The target was a YwbE family protein.

Target sequence: MDGKTRSNIYPGLEVDIILKKDQRSGERTRGFVKDLLTKAPFHHRGIKVRLEDGQIGRVIEIFEED

Starting nanobody, numbered sequentially along the chain: QVQLVESGGGLVQPGGSLRLSCAASGFTFADYPHYYLGWFRQAPGQGLEAVAAIGAAEDTTYYADSVKGRFTISRDNSKNTLYLQMNSLRAEDTAVYYCAADDDDDDTDNPSTMYWGQGTLVTVSS

Folding the sequences together gives this model.
């Protein structure tokens, strides 16, 4: 599931994000969402979040169990 | 100071159409392509629902499932105005519609700032 829709993202969710420094490389960083920084309901490059370890980036993939 | 002013609301029959406008001041769409622009609505006694959004490029649109195929979001940078074309209106579309802008930038570590208009009432009734 992509990270473009804010309503699909909530604290504790496991995600891959793209850090600002990694935007050219596309390197992914795995972590758990602490809070959401994008307030809009949609962003074409992904909702910006802060991970529990303090890293910040745009969500590219959501790992949610059904 | 950022201001958003909605217009175009009113009373319309089911199956009818309206176009909402949101005039922006305090920034320009052309100079701030990282801003995300959108429409939200609140029906009487209900929570706020995201309706549609558009990014800096027109190919990055979002629509709530309840409005897909009926509503179209667009913007005109020369008029600094956001639009919502609403077709095939239904009674459940009755709400106050709010224009919003979000200054979500890659270079900040802080929560973005979301700006809101005053709202415009749309009533869909026979």
């Amino acid at each position: 599931m992509d990270g473009k829709t804010r309503s699909n993202i909530y604290p504790g969710l496991e995600v891959d994000i793209i850090l600002k420094k990694d935007q050219r490389s596309g390197e992914r960083t795995r972590g758990f969402v602490k809070d959401l920084l994008t307030k809009a309901p949609f962003h074409h490059r992904g909702i910006k979040v802060r991970l529990e370890d303090g890293q910040i980036g745009r969500v590219i993939e959501i790992f949610e169990e059904d | 100071q950022v201001q958003l002013v909605e217009s175009g609301g009113g009373l319309v029959q089911p199956g009818g159409s309206l176009r909402l406008s949101c005039a922006a001041s305090g920034f320009t769409f052309a100079d701030y392509p990282h801003y995300y622009l959108g429409w939200f609505r609140q029906a009487p006694g209900q929570g706020l629902e995201a309706v549609a959004a558009i990014g800096a490029a027109e190919d990055t649109t979002y629509y709530a499932d309840s409005v897909k195929g009926r509503f179209t979001i667009s913007r005109d940078n020369s008029k600094n105005t956001l639009y919502l074309q609403m077709n095939s209106l239904r009674a459940e579309d009755t709400a106050v519609y709010y224009c919003a802008a979000d200054d979500d930038d890659d270079d900040t570590d802080n929560p973005s700032t979301m700006y809101w208009g005053q709202g415009t009432l749309v009533t869909v009734s026979s």

All structures and binding outcomes here were predicted from models of the complex, and none was measured.

Swapping in Y36H left the nanobody about as good a binder as the start, by prediction. In CDR1, Y36 had rested against target H43 and H44 and hydrogen-bonded to H44. The histidine kept those contacts, reached target F42 and added a hydrogen bond to H43. One polar ring apparently stood in for another without net benefit, and the change was not kept.

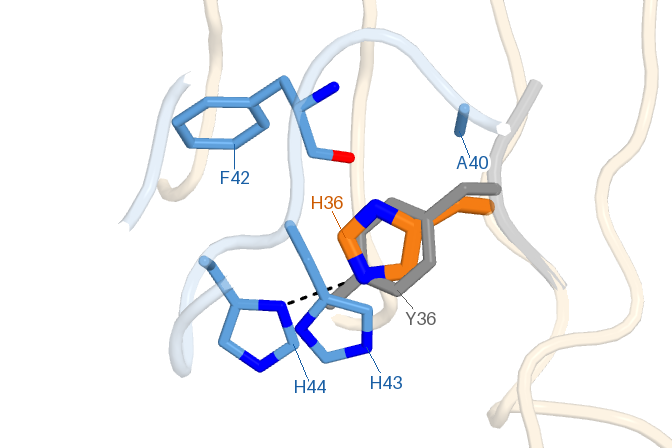
Y36H beside target A40, F42, H43 and H44, with the old side chain in gray, the new one in orange and target residues in blue. Throughout, dashed lines are the polar contacts of just the one model drawn; some don't hold up in repeat predictions, and the text doesn't count them.

The takeaway for S112W was that predicted binding deteriorated. S112 in CDR3 had paired backbone to backbone with target L37 and also hydrogen-bonded to the main chain of L37 and K39. With tryptophan, the binder could not be placed reliably on the target. A large ring probably could not reproduce the close polar fit of serine, which stayed.

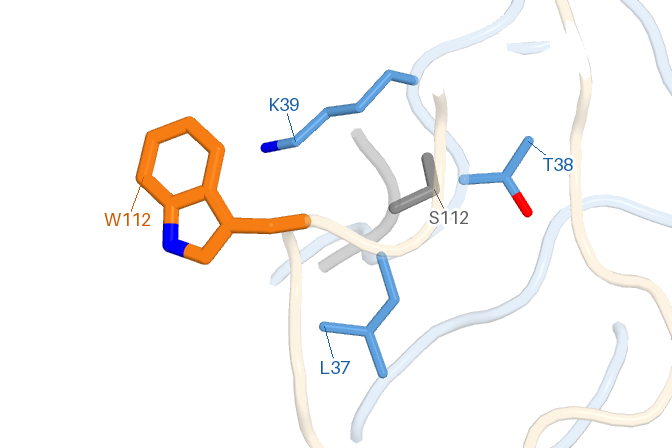
S112W with target L37, T38 and K39.

In silico, T108E/N110M made little difference to affinity, and neither CDR3 change was retained. Glutamate at 108 kept the backbone hydrogen bond to target K48 but lost the one from the threonine side chain, and it formed no salt bridge in exchange. Methionine at 110 only grazed target L37, as asparagine had.

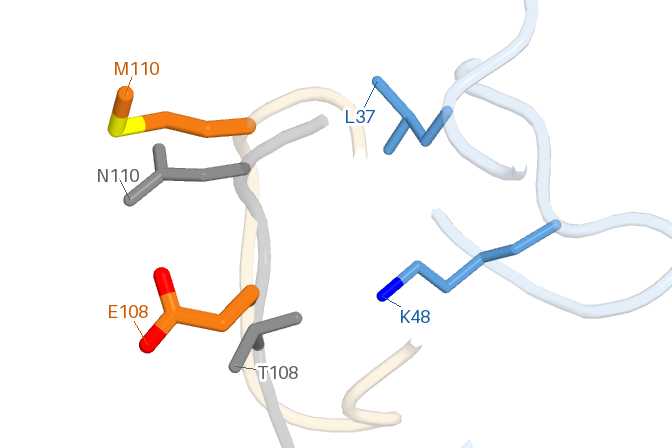
T108E/N110M with target L37 and K48.

Introducing N110F gave a binder predicted to be about as strong as the start, which remained the best design so far. The ring merely brushed target L37 and R50, so it probably buried little surface. Elsewhere, binder A53 and Y62 gained packing against target P41, while binder D109 and M114 lost theirs against target I56 and A40, respectively.

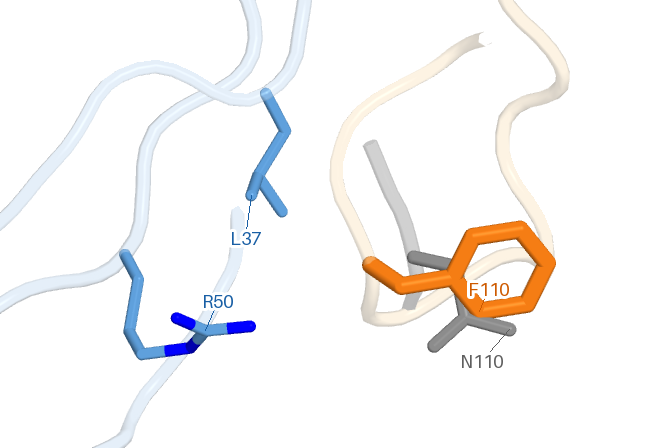
N110F with target L37 and R50.

For T60S/D106S, the prediction was that binding held steady. In CDR2, position 60 exchanged packing against target H44 for a hydrogen bond to target R45. In CDR3, D106 had hydrogen-bonded to target Q23 and formed salt bridges with R45 and R58, whereas serine offered a hydrogen bond to R58. Binder D107 also settled against target K20. The new contacts may have offset the lost charge pairing, and the pair was set aside.

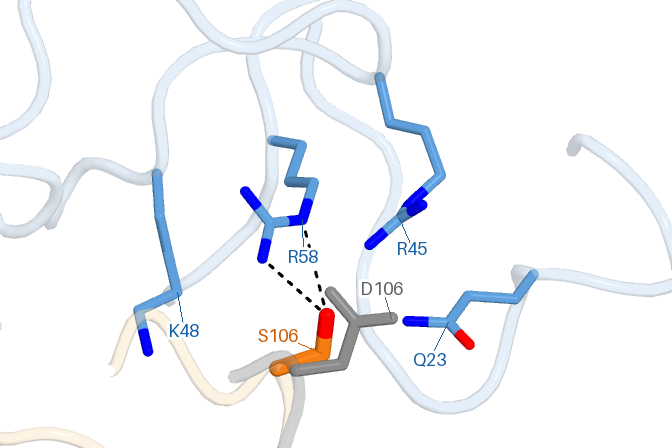
D106S with target Q23, R45, K48 and R58.

In the models, D106Y alone left affinity roughly unaltered and was not adopted. Tyrosine gave up the aspartate's salt bridges, lay against target L19, K20, Q23 and R58, and hydrogen-bonded to the backbone of target I18. Binder D107 again met target K20. This suggested that broad packing could substitute for a negative charge at 106.

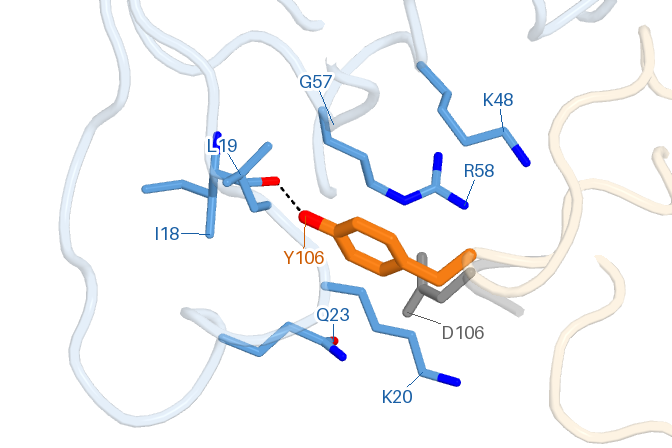
D106Y with target I18, L19, K20, Q23 and R58.

Substituting T61V produced an equally good binder, as far as the prediction could tell. Neither threonine nor the similarly shaped valine made lasting contact with the target from this CDR2 position, which fitted the lack of effect. The start remained the best design so far.

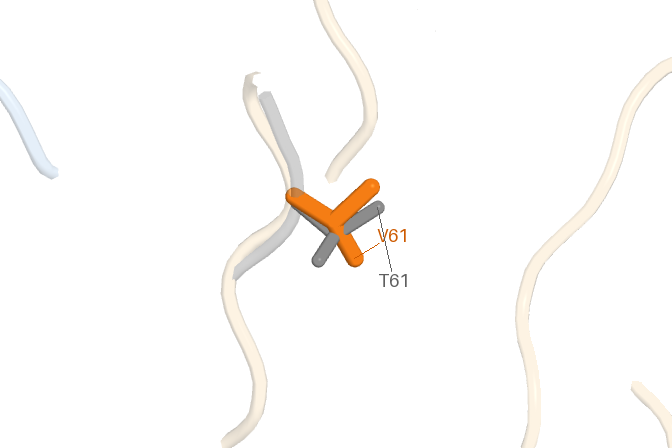
T61V, with the old binder laid onto the new pose and no target residue near enough to draw.

The verdict on Y36T was that predicted binding improved, making this variant the best design so far. Threonine gave up the tyrosine's contacts with target H43 and H44 and sat against target A40. In CDR2, binder E58 now touched and hydrogen-bonded to H44, and binder T60 met target F42, although binder D109 lost its backbone hydrogen bond to target R50. Since histidine at 36 had changed little, removing the ring may have been what let the target loop settle against CDR2.

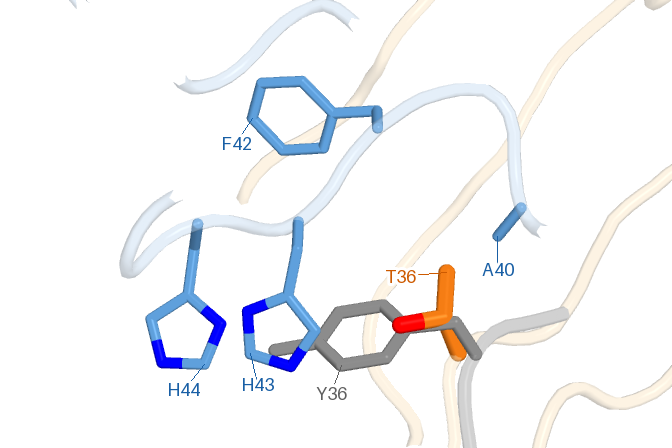
Y36T with target A40, F42, H43 and H44.

In silico, adding T108N/S112Y to that design lowered affinity sharply, and both changes were dropped. Binder T108 had only skimmed target K20 and K48, whereas S112 had been hydrogen-bonded to target L37 and K39. The variant gave no trustworthy bound arrangement to inspect. The earlier tryptophan result made the bulky residue at 112 the likelier cause, but the changes were not tested separately.

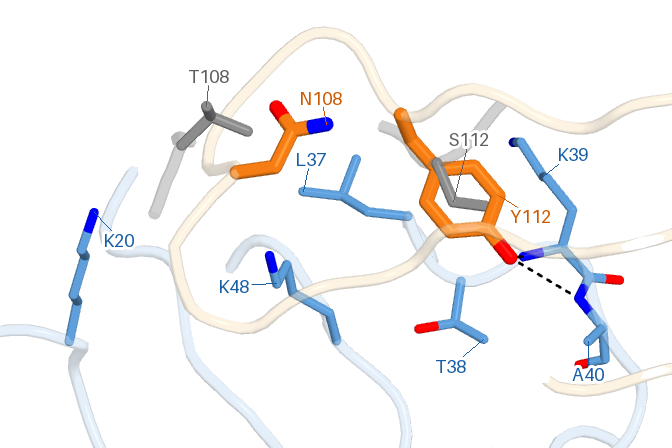
T108N/S112Y with target K20, L37, T38, K39, A40 and K48.

Swapping in E58D made the nanobody a stronger predicted binder, and the change was carried forward with Y36T. The shorter CDR2 side chain still lay against target H44 but lacked the glutamate's hydrogen bond to it. The contacts did not explain the gain, though an acid with less flexibility may have cost less to hold in place.

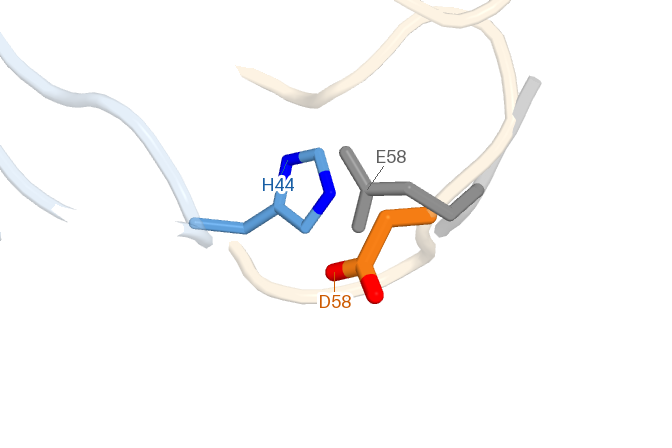
E58D with target H44.

With T113Y, the upshot was a severe deterioration in predicted binding, so threonine stayed. T113 in CDR3 had made only glancing contact with target K39, and tyrosine found no stable partner. The losses lay elsewhere: binder D102 no longer rested on K39, and the backbones of binder D106 and S112 lost hydrogen bonds to target Q23 and K39, respectively. The ring may have disturbed the shape of CDR3 as a whole.

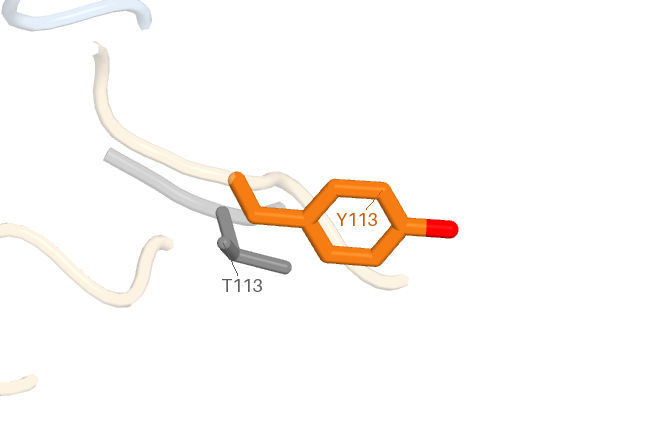
T113Y, with no target residue near enough to draw.

By computation, N110E lowered affinity and was discarded. In the best design so far, the backbone of N110 hydrogen-bonded to target K48, but glutamate lost that bond and only brushed K48 and L37. Methionine and phenylalanine had been tolerated here in the starting design, which lacked the bond. The cost may therefore have come from displacing the backbone, or from adding charge to an already acidic loop.

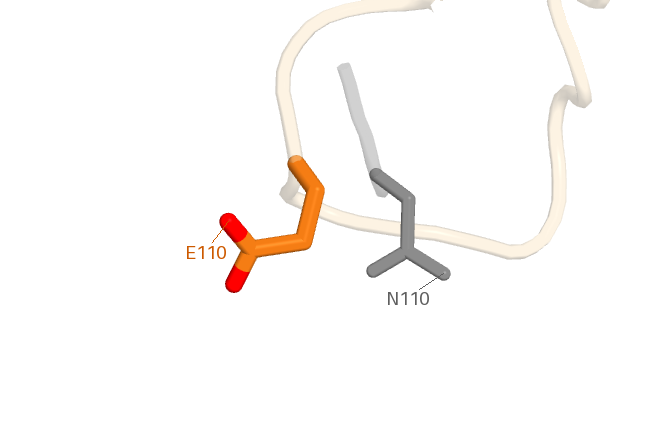
N110E, with no target residue within drawing distance.

Putting in S112G left a far weaker predicted binder, and it was rejected. Serine's hydrogen bonds to target L37 and K39 gave way to a complex that could not be modelled with confidence. Because glycine adds no bulk, crowding alone could not account for all the results at 112. The position seemed to need serine's small hydroxyl side chain, and glycine may also have loosened the backbone.

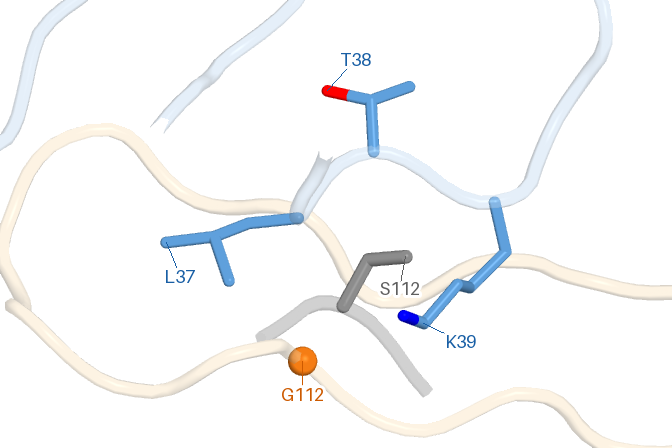
S112G with target L37, T38 and K39.

The takeaway for D58R was that modelled binding declined, so aspartate was kept. Arginine still lay against target H44 and added a hydrogen bond to it, while binder D107 gained a salt bridge with target K20. However, binder S112 lost its backbone hydrogen bond to target K39. Both glutamate and arginine had bonded to H44 yet trailed aspartate, suggesting that a short side chain mattered more at 58 than that bond.

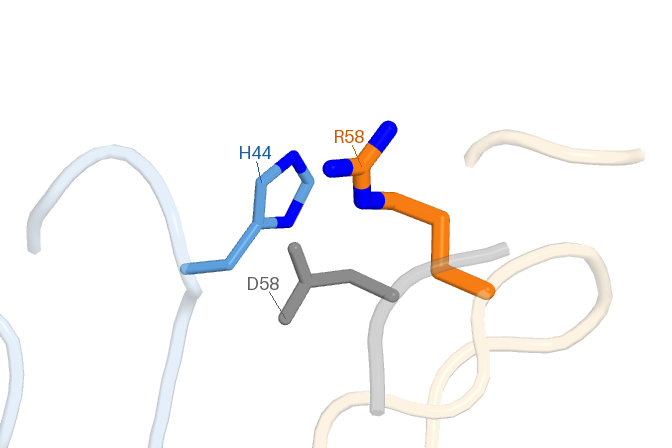
D58R with target H44.

In silico, P111V reduced affinity and was not retained. Valine preserved this CDR3 proline's packing against target L37 and also reached K39, and binder D107 paired with target K20. Yet the backbones of binder D106, N110 and S112 lost hydrogen bonds to target Q23, K48 and K39, respectively. Proline's ring restricts the main chain, and it probably held the loop in a shape suited to those bonds.

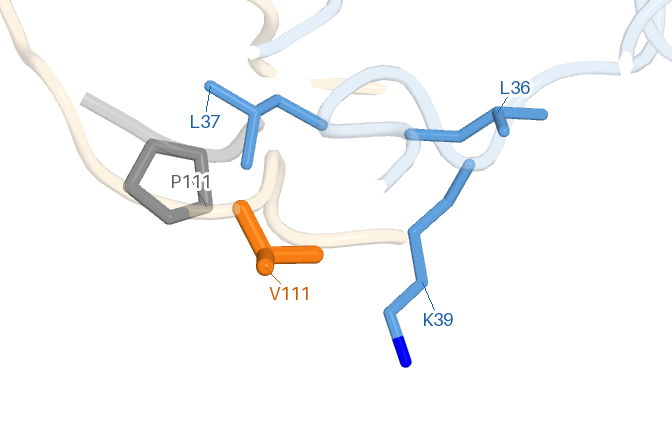
P111V with target L36, L37 and K39.

Bringing in D107W made the predicted binding weaker, and the best design so far stood. The CDR3 aspartate had scarcely reached target K20, whereas tryptophan packed against it. That added contact did not explain the decline. Possibly a negative charge suited the neighbourhood of the lysine better than a large hydrophobic ring did.

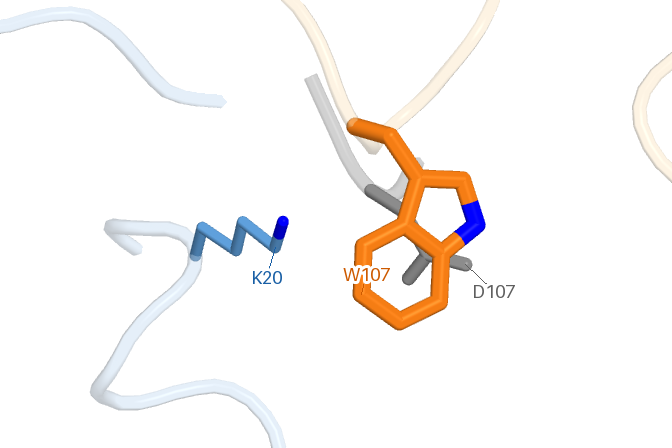
D107W with target K20.

For G55S, the result was improved predicted binding, and it joined Y36T/E58D in the best design so far. Glycine at this CDR2 position had made no persistent contact, while serine rested against target H44. Binder A57 also came against H44, and binder T36 gained a hydrogen bond to the backbone of target F42. A small side chain appeared to fill spare room beside the histidine and tighten the surrounding fit.

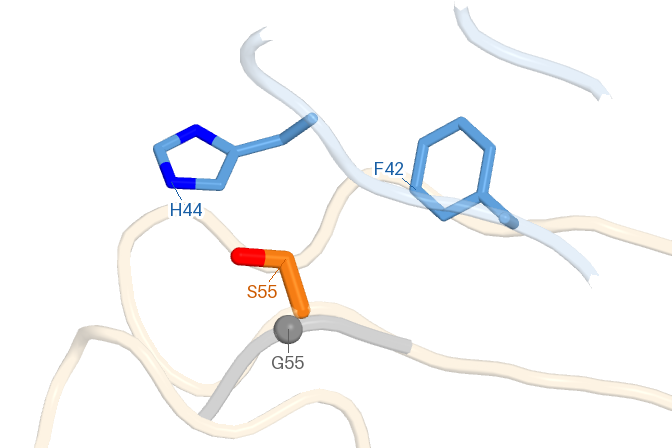
G55S with target F42 and H44.

In the models, T60S/D106Y raised affinity, and both changes were carried forward. Serine at 60 kept threonine's packing against target F42. Tyrosine at 106 retained the backbone hydrogen bond to target Q23 and traded the salt bridges with R45 and R58 for packing against target H43, H44 and R45, plus a hydrogen bond to H44. The backbones of binder D104 and D105 gained bonds to target H43 and R58, respectively.

In the starting design, D106Y had been neutral and its ring had lain toward target L19 and K20. The intervening changes may have made the histidine site more inviting for an aromatic ring, but neither change was tested alone in this background, so the gain belonged to the pair.

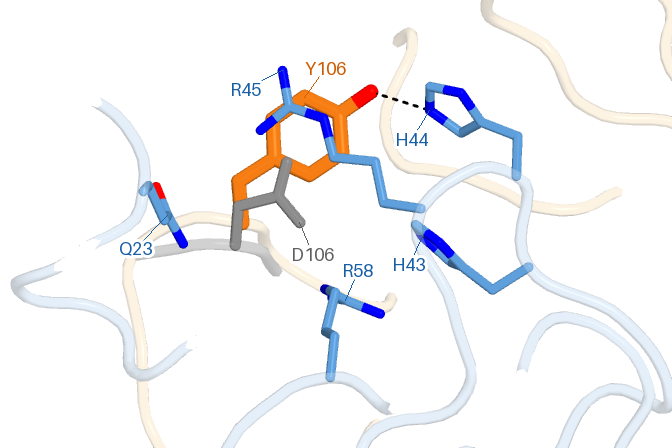
D106Y with target Q23, H43, H44, R45 and R58.

Swapping in D104Y left a much weaker binder by prediction, and it was not kept. D104 in CDR3 had formed salt bridges with target K48 and R58, a hydrogen bond to T38, and backbone hydrogen bonds to H43 and R58. Tyrosine lost these, instead lying against target T38, H43, G46 and K48 and bonding to the G46 backbone. Binder S55, Y106 and D109 gained contacts, while T36, D102 and D105 each lost some. Packing apparently could not replace a compact acid between the target's basic side chains, perhaps especially with the acid at 106 already gone.

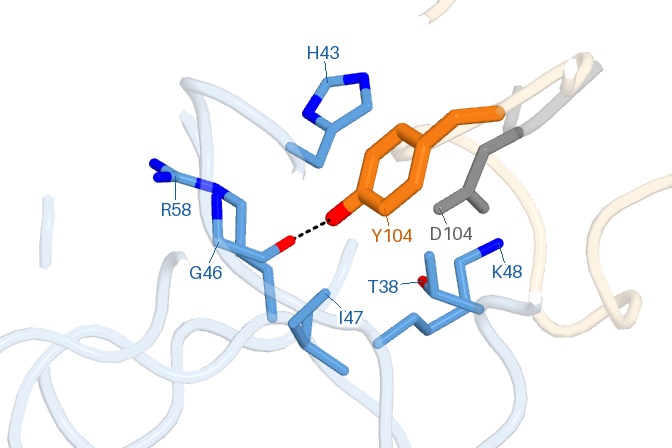
D104Y with target T38, H43, G46, I47, K48 and R58.

The best design overall carried Y36T/G55S/E58D/T60S/D106Y. It was predicted to bind far better than the start, and its interface was modelled with confidence.

Final sequence: QVQLVESGGGLVQPGGSLRLSCAASGFTFADYPHYTLGWFRQAPGQGLEAVAAISAADDSTYYADSVKGRFTISRDNSKNTLYLQMNSLRAEDTAVYYCAADDDDYDTDNPSTMYWGQGTLVTVSS

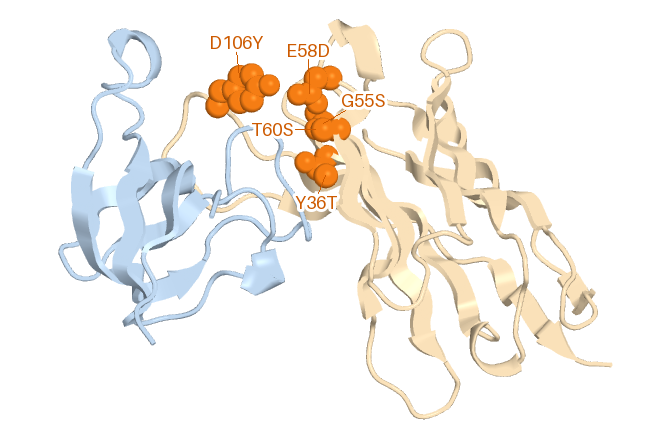
The whole final complex, with the target in pale blue, the binder in pale orange and the side chains that differ from the start as orange spheres.

Taken together, the predictions favored a binder that fitted closely around the target loop from L37 to R45 and met the nearby strand residues K48 and R58 with an acid and backbone hydrogen bonds. In CDR3, that meant aspartate at 104 for the salt bridges, proline at 111 against target L37, and serine at 112 to bond with the target's main chain. Binder D102 and M114 covered target K39 and A40, and binder F40, A50, A53 and Y62 surrounded target P41, though none of these positions was varied.

Around target F42 and H44, the models preferred compact polar side chains on the binder: threonine at 36, serine at 55 and aspartate at 58. With those in place, they also favored tyrosine at 106 against the target histidines, together with serine at 60.

The predictions argued against bulk or glycine at binder position 112, large aromatic rings at 104, 107 and 113, a long side chain at 58, glutamate at 110 and valine in place of P111. Extra side-chain contact was a poor guide on its own, and the variants with better predicted binding generally preserved the CDR3 backbone's hydrogen bonds to target L37, K39 and K48.